User: Which surface of the target does this nanobody cover? The target is a DUF104 domain-containing protein from Chloroflexota.

Target: MIYKVSYVVVGKKHPGEIINMDTPPRVGDRVQLGDEMFEITEVVDLMPPRGEFAYLHATCRPVKQTSSTTETEDH

Starting nanobody: QVKLQESGGGLVQPGESLTLSCAVSVRTSDLLMMGWYRQAPGKQREMVASILINGLTDYLDSVKGRFTVSRDNTKNTVKLQMNSLKPEDTAIYYCNAAEKVSSRADQYWGQGTQVTVSS

Here is the predicted structure of the unmutated complex.
């Protein structure tokens, strides 16, 4: 299955991008659009999979601070 | 509920142009995607052109450079400019919209407008 994904950026001015993928985007995934990394915050199906591809909307936002969640076992 | 009404279809000769228009009952600036699909007799419905909430557009390869989709958010309309029409463009053309409702999108379709290209 081919996934045609429309990436829409919120939180800054960015044109977004339409990318063909062989796996569906998921909330929490990261995607590189141009020279910048974004985090997917929402995925919405734009068209039922009745054709040769699925068409998806993925809302994403800038990854402005690397969350260095230092992996510490605190438990 | 989103209502869509197409207009502008008709009979033309090869090489001529048509402009399809779609009037939308809600703010087009709030829709995740609007677009045009077509279905020729005996074939599956196919996406022809789409315009997304962020203004990006996408086209079927065989219409790139000939068709242009545009959106006017002040008039809540979407148009398809079809230039250099060919007999293979003959189909019923449907306006489509995806409205976000909570965490999903609802799809809406117009009734279609016939475009016929024949000599």
């Amino acid at each position: 299955m081919i996934y045609k994904v429309s990436y829409v950026v919120v939180g800054k001015k960015h044109p977004g991008e339409i990318i063909n993928m062989d796996t569906p985007p998921r909330v929490g995934d990261r995607v590189q659009l141009g020279d910048e990394m974004f985090e997917i915050t929402e995925v919405v199906d734009l068209m039922p999979p009745r054709g040769e591809f699925a068409y998806l909307h993925a809302t994403c936002r800038p990854v402005k601070q690397t969350s260095s969640t230092t992996e510490t076992e605190d438990h | 509920q989103v209502k869509l009404q197409e207009s502008g279809g008709g009979l033309v000769q090869p090489g001529e142009s048509l402009t399809l228009s779609c009037a939308v009952s809600v703010r087009t600036s709030d829709l995740l995607m609007m677009g045009w699909y077509r279905q020729a007799p005996g074939k599956q419905r196919e996406m022809v052109a789409s315009i997304l909430i962020n203004g990006l557009t996408d086209y079927l390869d065989s219409v790139k450079g000939r068709f242009t989709v545009s959106r006017d958010n002040t008039k809540n309309t979407v148009k398809l400019q079809m230039n250099s029409l060919k007999p293979e463009d003959t189909a019923i053309y449907y306006c489509n919209a995806a409205e976000k409702v909570s965490s999903r999108a609802d799809q809406y379709w117009g009734q279609g407008t016939q475009v016929t290209v024949s000599s």

Advisor: It covers mostly β-strands, where the target's I18, L46, M47 and Y55 form a hydrophobic patch flanked by the charged K4 and E42. Numbering runs sequentially along each chain, without an antibody scheme. All structures and outcomes here come from computer prediction, not measurement. Each variant is compared with the reference, the best design so far.

User: What does S50A do in the binder's CDR2?

Advisor: The modelled interaction gets stronger. Serine's hydrogen bond to target Y55 goes, but the binder's framework M47 settles against that ring, and binder R45 and N54 gain backbone hydrogen bonds. A small nonpolar residue may let its neighbours seat better. S50A enters the reference.

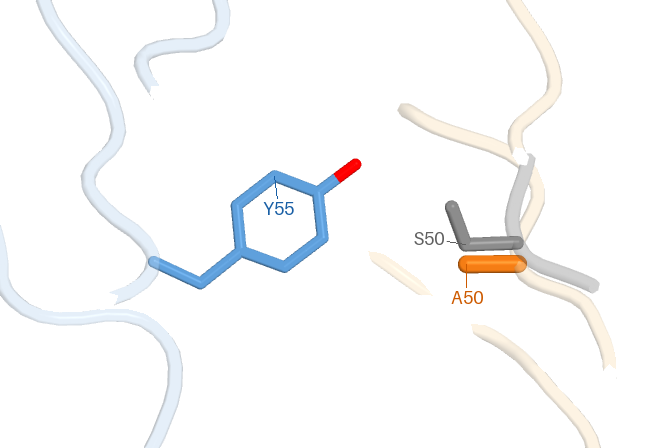
S50A beside target Y55, with the old side chain gray, the new one orange and target residues blue. Only one of the repeated predictions is pictured each time, with dashes for its possible hydrogen bonds; some don't hold up in repeat predictions, and the text doesn't count them.

User: What about M33F+L56Y, in CDR1 and CDR2?

Advisor: This variant underperforms in silico. F33 touches target L46 and Y55 just as methionine does, while Y56 keeps target I18 but loses E17. Binder R45 also loses its hydrogen bond. Either ring could be an awkward fit.

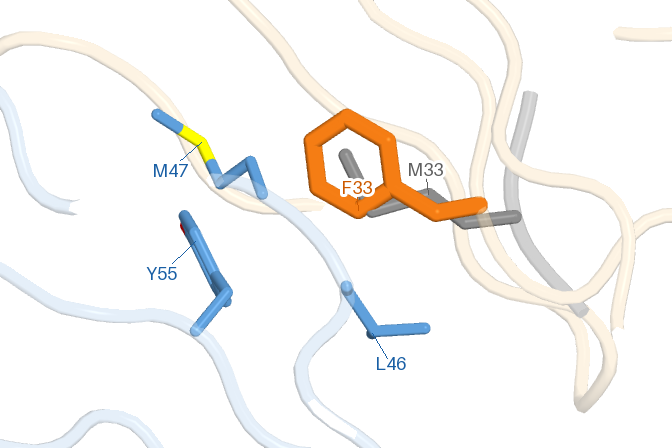
M33F with target L46, M47 and Y55.

User: And S102E+S103T in CDR3?

Advisor: The prediction is essentially unchanged, so the reference stays. Before and after, position 102 only grazes target E42, and 103 only grazes V43 and V44.

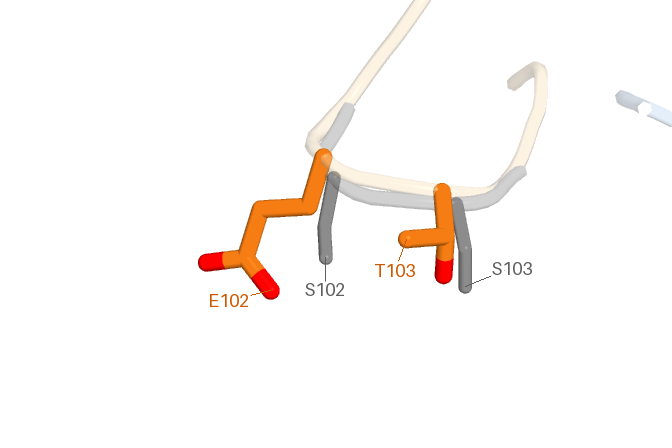
S102E+S103T, with no target residue close enough to draw.

User: How does L32I fare in CDR1?

Advisor: Its predicted effect is negative. Leucine rests against target V44, L46 and H57, whereas isoleucine misses V44, and binder R45 and N54 lose contacts too. Branching nearer the backbone probably suits this spot less well.

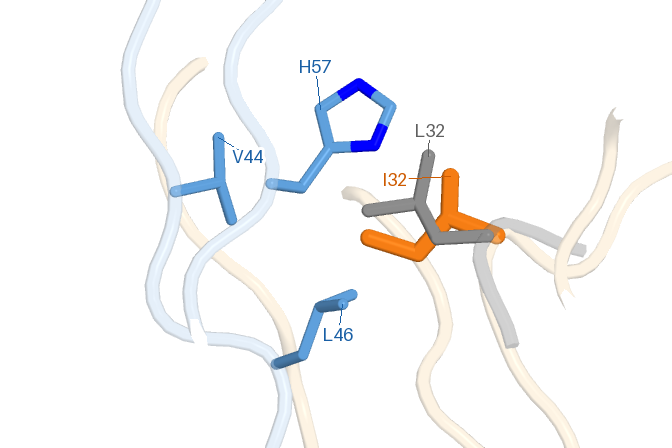
L32I with target V44, L46 and H57.

User: What happens with K100I in CDR3?

Advisor: The modelled interaction gets weaker. Lysine forms a salt bridge with target E42, which uncharged isoleucine cannot replace, and I100 merely brushes the surface. Binder L32, M33 and N54 also shed contacts, so the charge pair may steady the wider interface.

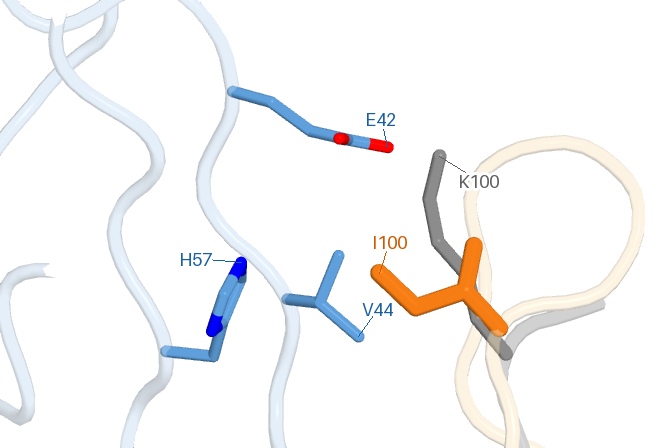
K100I with target E42, V44 and H57.

User: What about L52F+N54S in CDR2?

Advisor: The predicted effect is strongly positive. In the reference, L52 lies against just target S6, while phenylalanine spans S6, I18, L46 and Y55. S54 gives up asparagine's hydrogen bond to the target Y7 backbone and its hold on V8. The binder's framework W109 also gains target M47. The ring filling the hydrophobic patch is a plausible cause, though the swaps are not separated. Both carry forward.

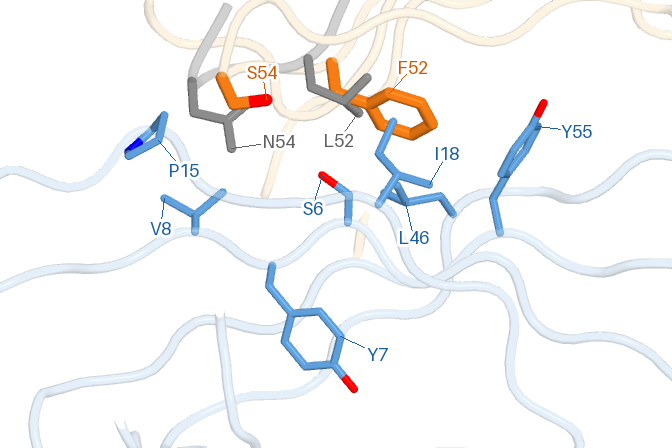
L52F+N54S with target S6, Y7, V8, P15, I18, L46 and Y55.

User: And M33W+F52Y?

Advisor: The pair underperforms in silico. W33 adds target M47 to methionine's contacts, but Y52 loses target Y55, and so does binder D58, which hydrogen-bonds to it in the reference. The extra bulk or the new hydroxyl may disturb the fit around that tyrosine.

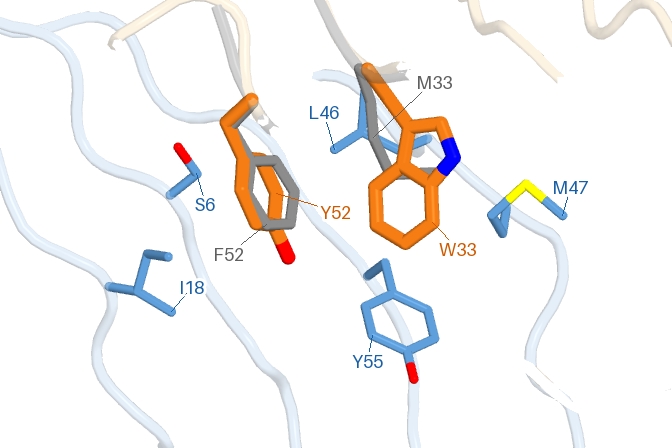
M33W+F52Y with target S6, I18, L46, M47 and Y55.

User: What does M34S+Q107L do, in CDR1 and CDR3?

Advisor: It outperforms the reference in silico, and both swaps are kept. Binder position 34 has no lasting target contact either way, and both Q107 and L107 lie against target M47. Leucine may be the better partner for that greasy side chain, but the contacts do not reveal the cause.

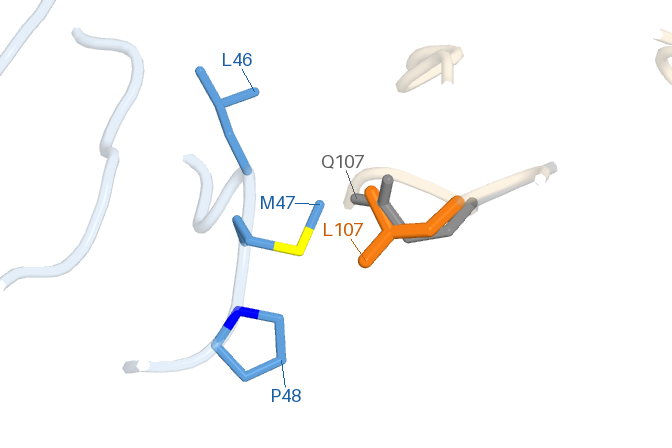
Q107L with target L46, M47 and P48.

User: How about S54G?

Advisor: The predicted effect is negative, even though binder L107 gains target P48. Serine skims target S6 and P15, and glycine skims V8. Such faint contacts explain little; glycine may make CDR2 too flexible.

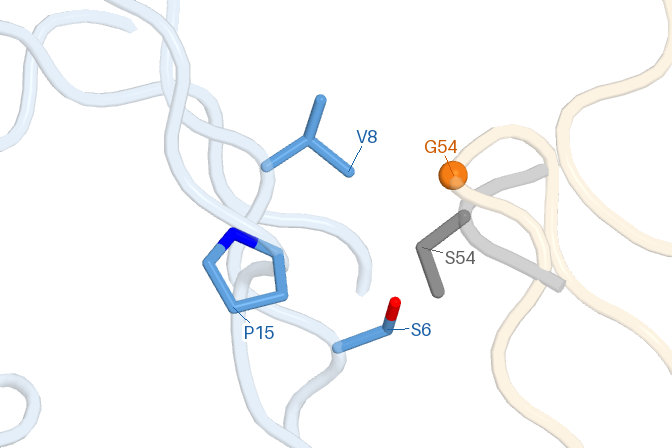
S54G with target S6, V8 and P15.

User: And F52L+L107H?

Advisor: Together they weaken the modelled interaction. L52 keeps target S6 and I18 but falls short of L46 and Y55. H107 trades contact with target M47 for a hydrogen bond to the L46 backbone. Binder I53 gains target V8, while binder M33 and W109 lose contacts. Thinner hydrophobic coverage is a likely cause, though neither swap is isolated.

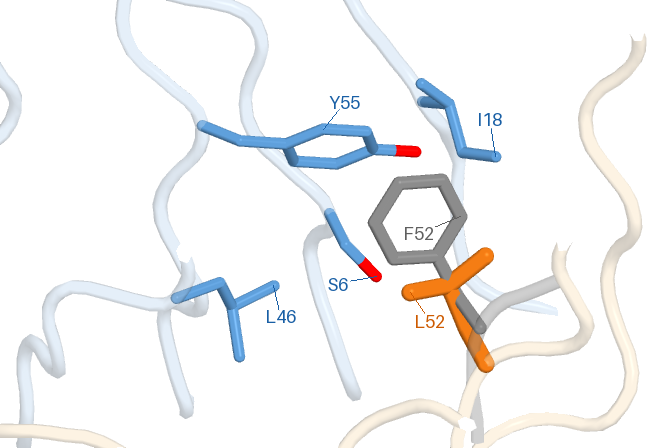
F52L with target S6, I18, L46 and Y55.

User: What does A50G do?

Advisor: Glycine underperforms in silico. Alanine's light touch on target Y55 disappears and binder W109 leaves target M47, although binder D58, N96 and L107 add contacts. With serine also behind alanine, a methyl group seems to suit this space.

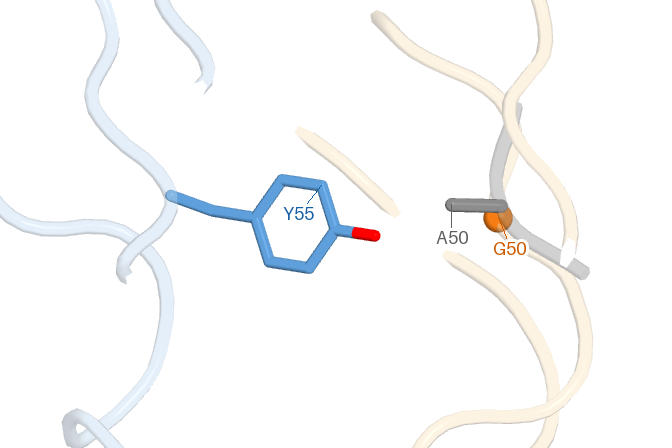
A50G beside target Y55.

User: What about M33V?

Advisor: The modelled interaction gets much weaker. Methionine reaches target L46 and Y55, while the shorter valine touches L46 and M47 and misses the tyrosine. Binder W109 loses target M47 as well. Length and flexibility probably both matter here, since the variants with rings at 33 also trail.

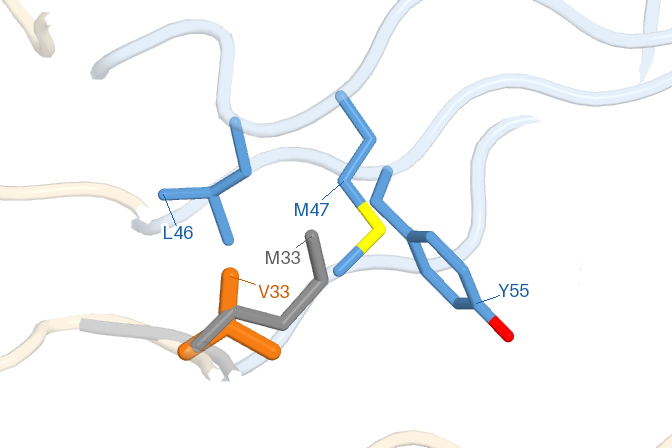
M33V with target L46, M47 and Y55.

User: And D58N+L107T, in CDR2 and CDR3?

Advisor: Their predicted effect is negative. Aspartate makes a salt bridge with target K4 and a hydrogen bond with Y55. Neutral asparagine keeps neither, and binder F52 also loses target Y55. T107 stays on target M47 and adds a hydrogen bond to the L46 backbone, so I suspect the lost charge, though both swaps could contribute.

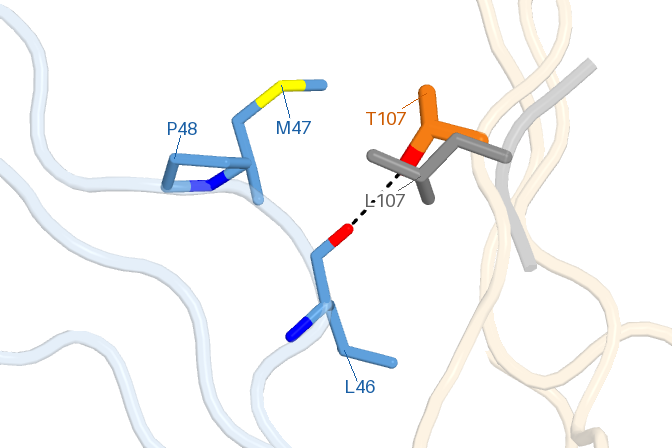
L107T with target L46, M47 and P48.

User: How does S103R fare?

Advisor: It comes out level with the reference in silico and is not kept. Like serine, arginine only brushes target E42 and V44, forming no salt bridge. Binder W109 loses target M47 at no evident cost.

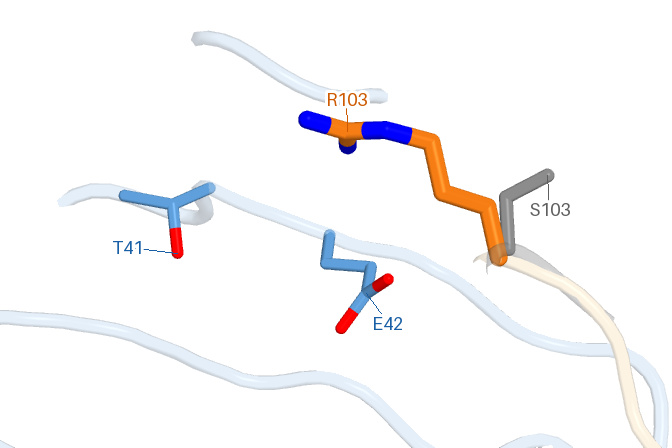
S103R with target T41 and E42.

User: What happens with D58Y?

Advisor: The predicted effect is strongly negative. Tyrosine leans on target K4 and I18, but the salt bridge to K4 and the hydrogen bond to Y55 are gone. Binder L32, M33 and F52 lose hydrophobic contacts too, which suggests that the small acid helps position the whole interface.

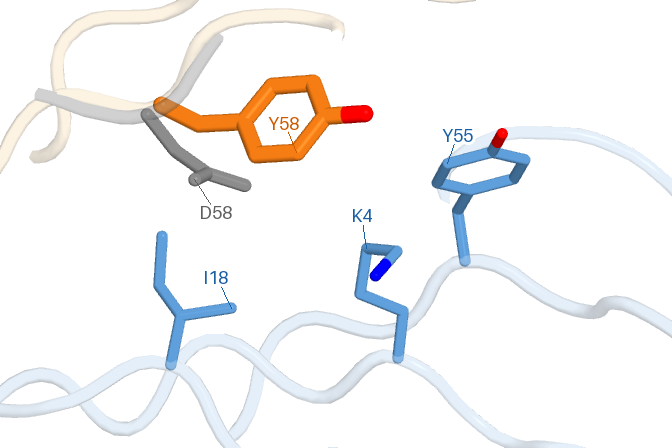
D58Y with target K4, I18 and Y55, the old binder laid onto the new pose.

User: What about L56H+K100G?

Advisor: This variant underperforms by a wide margin in silico. H56 keeps leucine's contacts with target G16, E17 and I18 and adds hydrogen bonds to the P15 and G16 backbone. G100 loses the salt bridge to target E42 and leaves the surface. That loss echoes K100I, although histidine may share the blame.

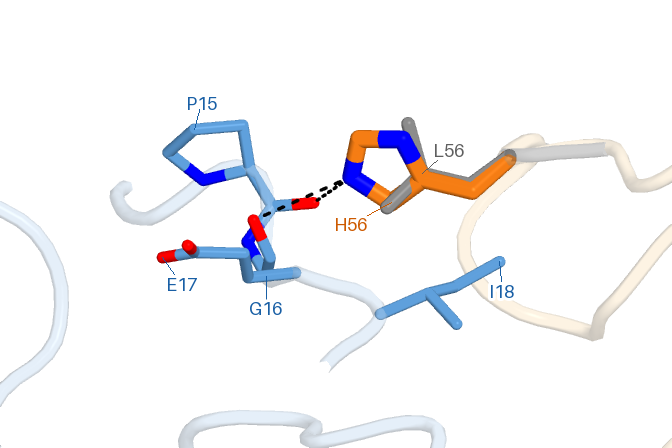
L56H with target P15, G16, E17 and I18.

User: And L56G+S103R?

Advisor: The modelled interaction is far weaker. Leucine covers target G16, E17 and I18, whereas glycine scarcely reaches I18, and R103 again stays peripheral. Since S103R alone makes little difference, removing the leucine side chain is the likely cause.

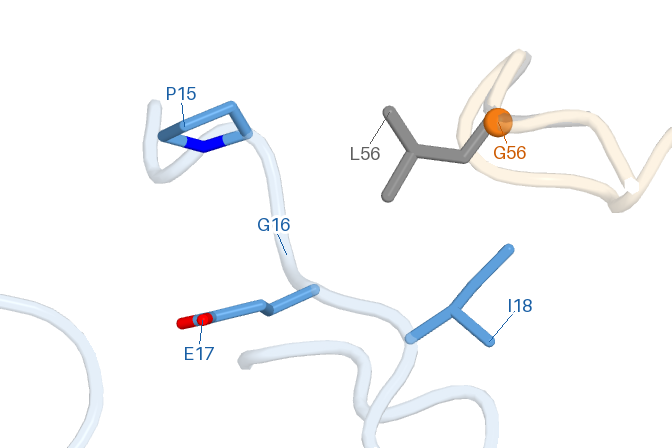
L56G with target P15, G16, E17 and I18.

User: Which design is best overall?

Advisor: The one carrying M34S+S50A+L52F+N54S+Q107L. Its modelled interaction is far stronger than the starting nanobody's, and its interface is predicted with confidence.

Final nanobody: QVKLQESGGGLVQPGESLTLSCAVSVRTSDLLMSGWYRQAPGKQREMVAAIFISGLTDYLDSVKGRFTVSRDNTKNTVKLQMNSLKPEDTAIYYCNAAEKVSSRADLYWGQGTQVTVSS

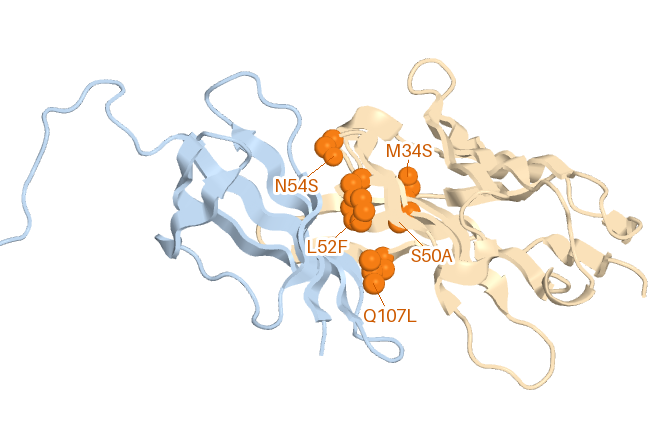
The final complex, with the target pale blue, the binder pale orange and side chains that differ from the start as orange spheres.

User: So what does this target want from a binder?

Advisor: The predictions favor a fitted hydrophobic centre between two salt bridges. Binder F52 spans target I18, L46 and Y55, flexible M33 reaches L46 and Y55, and L32 covers V44, L46 and H57. Binder L56 covers target G16 to I18, and alanine suits position 50. Binder L107 joins framework Y37 and W109 around target M47. On the flanks, the target wants an acid at binder 58 for its K4 and a lysine at binder 100 for its E42, while binder 102 and 103 tolerate the swaps tried.

The predictions argue against removing either charge, branching near the backbone at 32 or 33, and glycine at 50, 54 or 56. Variants with rings at 33 also fall behind, though always alongside another swap, as do those that gain a backbone hydrogen bond while giving up hydrophobic contact or a salt bridge.